# Minibinder mutations against an Allomuricauda universal stress protein

Target, the universal stress protein: MKKICIALDYNPSAEKVAETGYDYAKALGAQTTLVHVITDATYYDIDYSPIMGYTSAFAKNNLEVVDELVHGAENFLSASAQHLGSGDIKTEVLKGETADAILDYCVKNKIELLVMGTHSHGVLENVLMGNTAVTVVRHAKIPILIVPTKNIK

Starting binder: MKFEIKTPDGEIIATLPTDLKHPPLVVIPMREDDKFKVIVYFPDKNGEITIFTSPLLDEDDEEDEEILEFVLEVAEEGIEAYKEELEKNQ

All structures and binding effects here come from computation, not measurement.

## V27->K/E76->Q

In the starting binder, our first template, strand residue V27 contacts target V137 and I146 and pairs backbones with I144; helix residue E76 touches target P148. Is this variant predicted to attach better?

Result: No, far less well. No reliable pose emerges. Lysine probably suits the hydrophobic patch poorly, though neither mutation is tested alone.

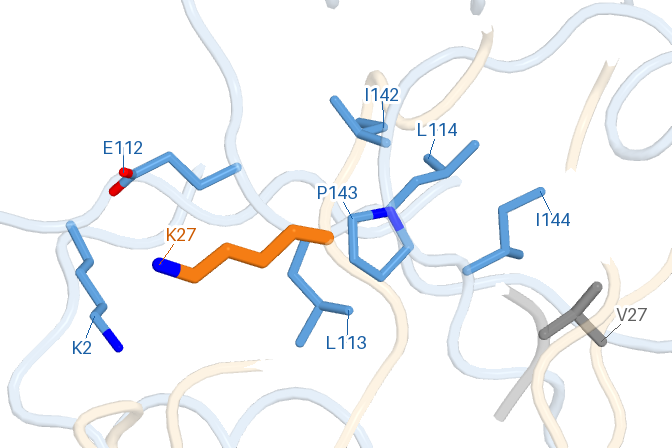
V27->K overlaid on the template's pose near target I142, P143 and I144, with the old side chain gray, the new orange and target residues blue. These views use one predicted model apiece and draw its polar contacts as dashes; only those that persist from model to model count as bonds in the text.

## P24->I

Binder loop residue P24 rests against target Y24 and L145. Is predicted affinity gained or lost?

Result: Neither; it roughly holds. Isoleucine keeps both contacts and adds target V147, suggesting room for either nonpolar residue.

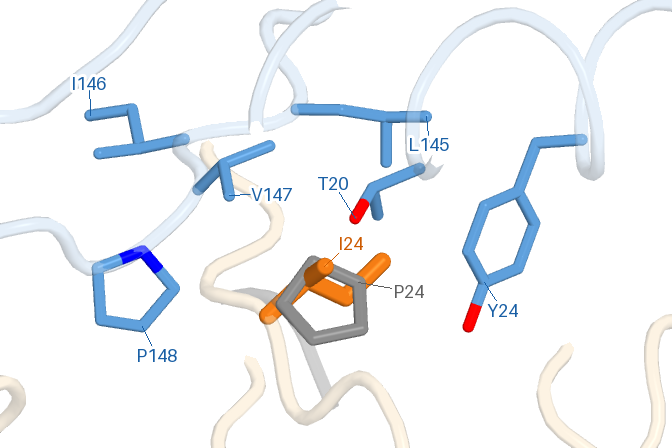
P24->I beside target Y24, L145 and V147.

## L16->R/E59->D/L72->D

Binder loop residues L16 and E59 contact target Y24 and R138/H139, respectively; helical L72 meets target M129. Is the variant beneficial in the model?

Result: No, it is severely detrimental. The pose becomes uncertain. Charging two nonpolar contacts is a plausible cause, but individual effects cannot be separated.

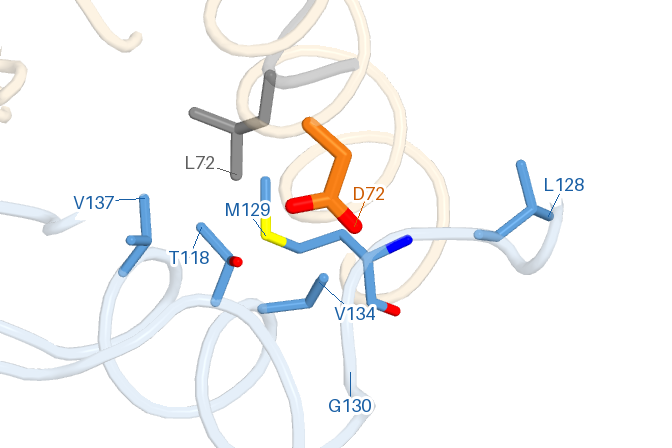
L72->D overlaid on the template's pose near target M129, V134 and V137.

## L72->K

Now only binder L72, against target M129, changes. Is this bad news for predicted binding?

Result: Yes, very bad news. Again no dependable pose appears. Both charges tried here accompany large losses, suggesting this site needs a hydrophobic side chain.

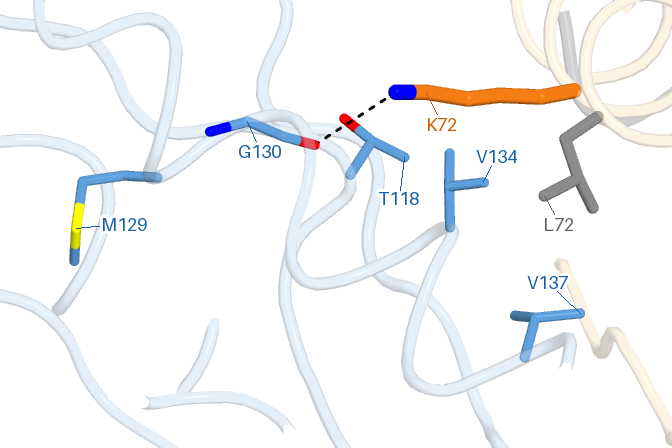
L72->K near target M129, V134 and V137.

## R31->F/E59->P/K83->Q

Binder strand residue R31 hydrogen-bonds to the target backbone at R138, H139 and A140. Binder E59 bonds through its backbone to target R138, and helical K83 lies near the like-charged target K16. Is attachment expected to improve?

Result: No, it stays about as before. F31 lies against target H139, A140 and K141, P59 keeps the backbone bond, and Q83 removes the charge pairing. Gains may offset the lost hydrogen bonds.

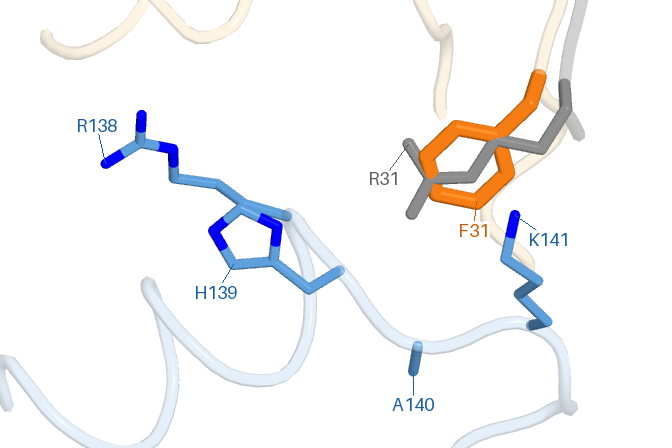
R31->F beside target R138, H139, A140 and K141.

## T15->I

Binder strand residue T15 only grazes target L28. Should predicted affinity rise or fall?

Result: It rises, and this variant becomes the template. The I15 backbone hydrogen-bonds to target Y24, while binder E59 gains a bond to target H139 and binder L72 reaches target V134. Isoleucine, which favors strands, may seat the binder better.

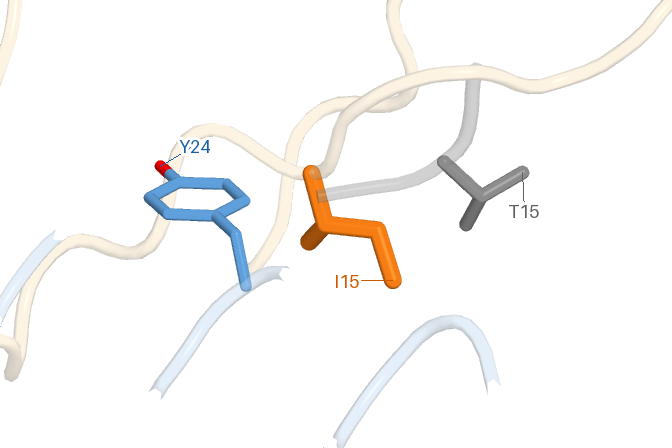
T15->I beside target Y24.

## P24->I/V27->F

Binder P24 touches target Y24 and L145; binder V27 touches target V137 and I146. Does the model count this pair as beneficial?

Result: No, it is detrimental. Those contacts persist, but binder P29, F36 and E59 lose interactions with target A140, R138 and H139, respectively. Since P24->I was neutral on the earlier template, phenylalanine's bulk is the likelier cause.

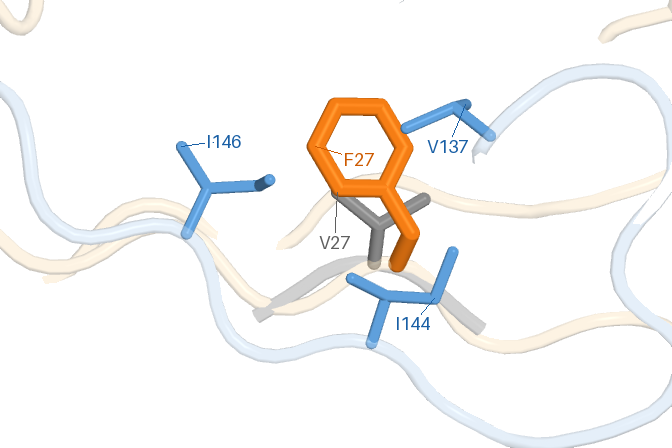
V27->F beside target V137, I144 and I146.

## D58->N/E73->R/E76->A

Binder loop residue D58 brushes target R138. On the binder helix, E73 contacts target L128 and M129, while E76 hydrogen-bonds to target T118 and touches P148 and K150. Is the variant bad news for modelled binding?

Result: No, neither good nor bad. N58 has no lasting contact, R73 keeps target L128, and A76 makes only glancing contacts. The original side chains appear dispensable.

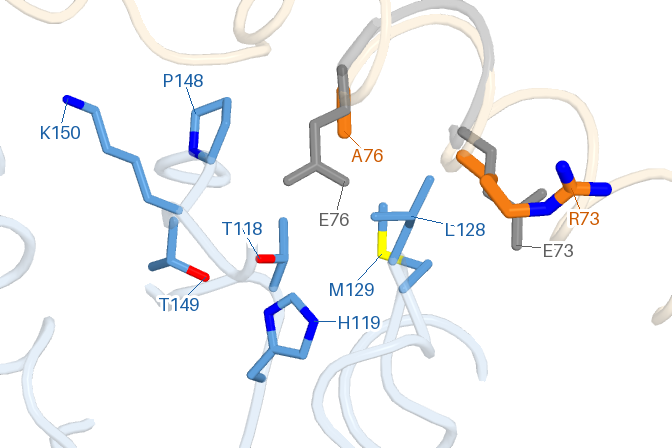
E73->R/E76->A near target T118, L128, M129 and P148.

## L25->F

Binder strand residue L25 lies against target I146 and pairs backbones with it. Is the variant predicted to attach better?

Result: No, about as before. Phenylalanine preserves the pairing and also reaches target T118 and P148. The ring apparently fits, without a clear benefit alone.

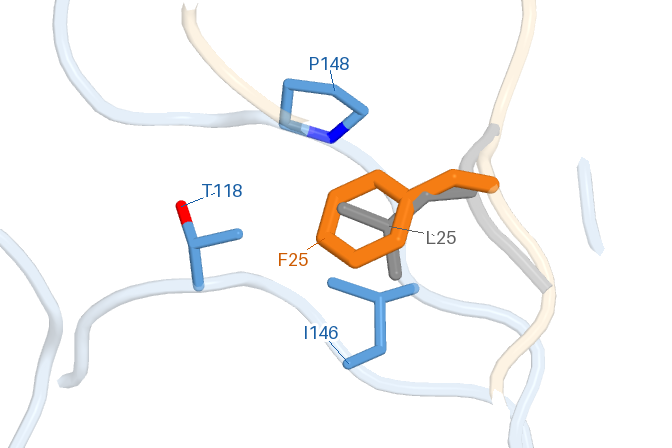
L25->F beside target T118, I146 and P148.

## T18->K/L25->F/I79->V

Binder loop residue T18 has no stable target contact, L25 meets target I146, and helical I79 meets target P148. Is a gain or loss of affinity expected?

Result: A large gain, making this the template. F25 again reaches target T118 and P148, V79 keeps P148, and K18 makes no lasting contact. Binder K83 also leaves the vicinity of target K16. Because L25->F alone was neutral, the gain seems to need at least one other mutation. Perhaps the smaller valine accommodates the ring, but the contacts do not settle this.

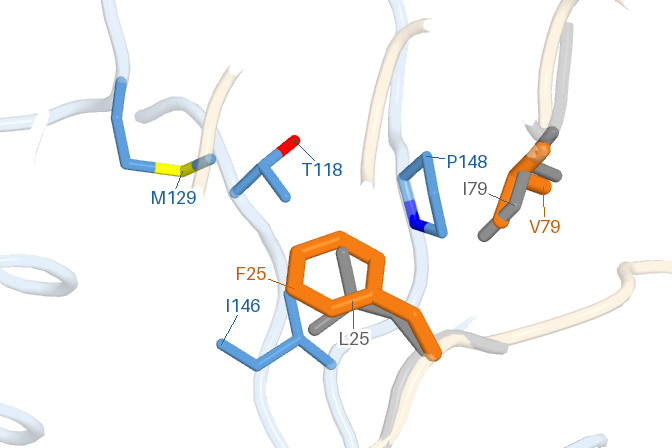
L25->F/I79->V near target T118, I146 and P148.

## H22->D/D61->W

In the binder's loops, H22 touches target K16 and bonds through its backbone to target T20; D61 skims target R138. Is the pair beneficial for predicted engagement?

Result: No, it is strongly detrimental. D22 forms a salt bridge with target K16, and the W61 backbone bonds to target R138. However, the T20 bond disappears, as does binder E65's salt bridge with R138. These losses may outweigh the gains; either mutation could be responsible.

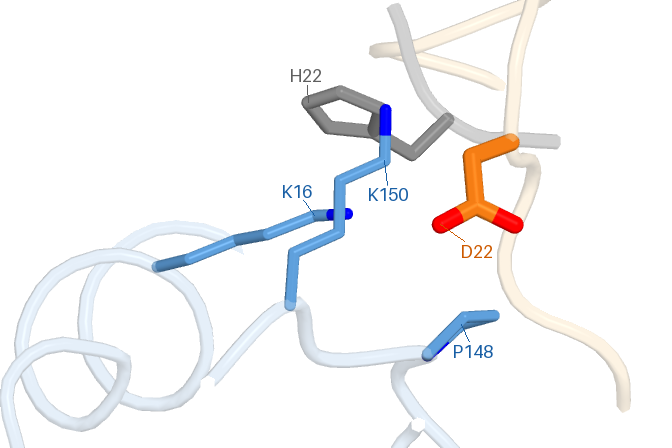
H22->D near target K16, P148 and K150, with the old binder overlaid on the new pose.

## H22->Y

Only binder H22, which contacts target K16 and T20, changes here. Is that bad news in the model?

Result: No, it makes little difference. Tyrosine retains both interactions, so one ring seems able to replace the other.

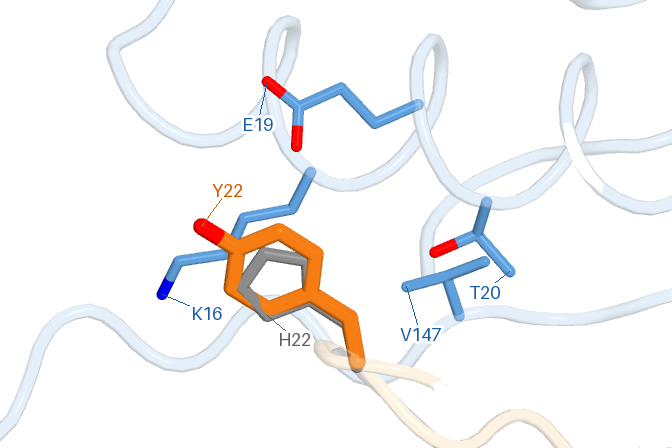
H22->Y near target K16, E19 and T20.

## I13->V/E73->S

In this template, binder strand residue I13 scarcely reaches target L28, and helical E73 scarcely reaches target L128 and M129. Is better attachment predicted?

Result: No, it is much the same. V13 settles against target P143, while S73 stays marginal. Both positions seem to tolerate smaller side chains.

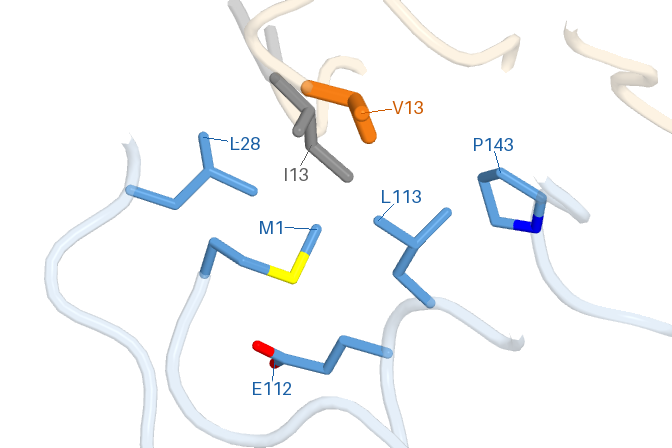
I13->V near target L28 and P143.

## H22->Y/D61->S

Binder H22 contacts target K16 and T20, while binder D61 lightly touches target R138. Does computed affinity go up or down?

Result: Up, and this variant becomes the template. Y22 keeps both contacts and adds target E19; the S61 backbone bonds to target R138. H22->Y alone was neutral, which implicates serine, by itself or with tyrosine. W61 made the same bond in a much poorer variant, so serine's small size may matter.

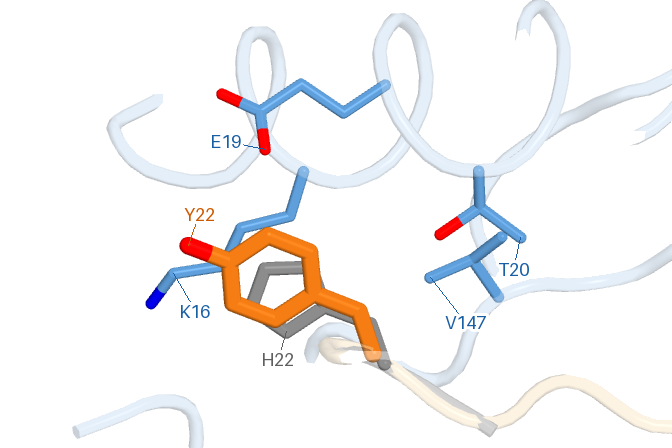
H22->Y beside target K16, E19 and T20.

## E80->L

Binder helix residue E80 makes only faint contact with target P148 and N151. Is leucine predicted to be beneficial?

Result: No, it is detrimental. L80 presses against target P148 and K150, but binder I12 loses target P143 and binder I15 loses target D23 and A27. The new packing may shift the binder at that strand's expense.

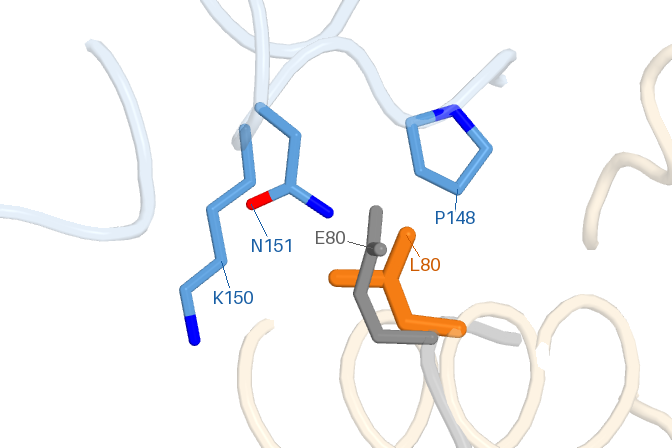
E80->L beside target P148, K150 and N151.

## Y22->V/E80->Y

Binder Y22 contacts target K16, E19 and T20; binder E80 sits loosely by target P148 and N151. Is this pair bad news for predicted binding?

Result: Yes, very bad news. V22 keeps target K16 and reaches P148 but loses E19 and the T20 bond. Y80 contacts target P148 and K150, bonding to the latter's backbone. Binder I12 and I15 again lose contacts, echoing E80->L, though removing the ring at 22 may contribute too.

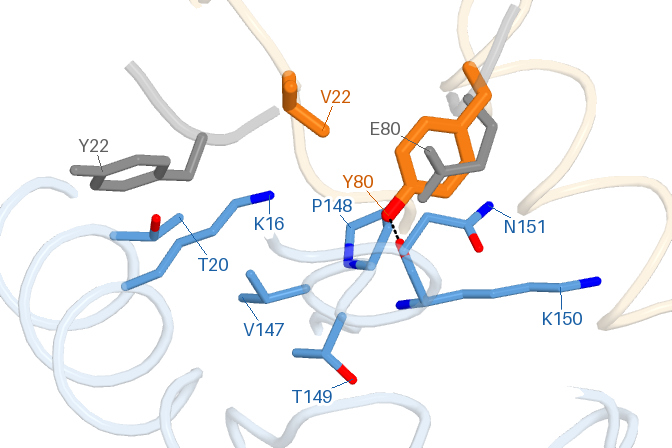
Y22->V/E80->Y near target K16, T20, P148 and K150.

## What the target favors

The best design carries T15->I/T18->K/H22->Y/L25->F/D61->S/I79->V and is predicted to bind far better than the starting binder, with a confidently modelled interface.

Final binder: MKFEIKTPDGEIIAILPKDLKYPPFVVIPMREDDKFKVIVYFPDKNGEITIFTSPLLDEDSEEDEEILEFVLEVAEEGVEAYKEELEKNQ

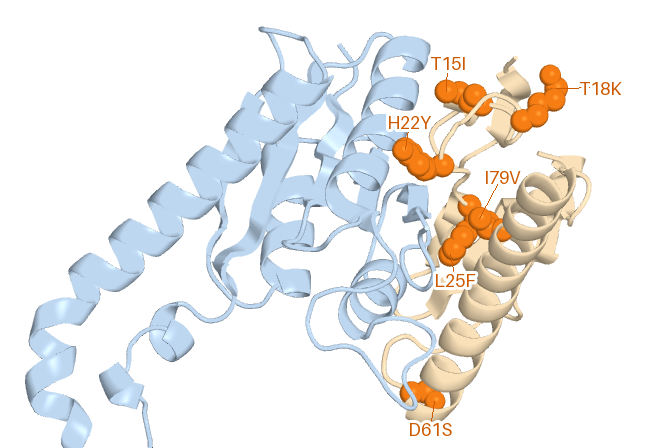
The final complex, with the target pale blue, the binder pale orange and side chains differing from the start as orange spheres.

The predictions favor a binder strand whose positions 25 and 27 pair backbones with target I146 and I144. Valine suits 27, leucine suits 72 against target M129, V134 and V137, and isoleucine suits 15 beside target Y24. Binder F25 and V79 around target P148 are favored as a set with K18.

Around target R138, the best design combines a small serine at binder 61, a backbone bond from 59 and a salt bridge from E65. A ring at binder 22 accompanies the bond to target T20. Binder positions 13, 24 and 73 appear tolerant.

The predictions argue against charge at binder 72, and probably against charge or bulk at 27. They also disfavor leucine, and possibly tyrosine, in place of binder E80, where extra local contacts come with losses elsewhere.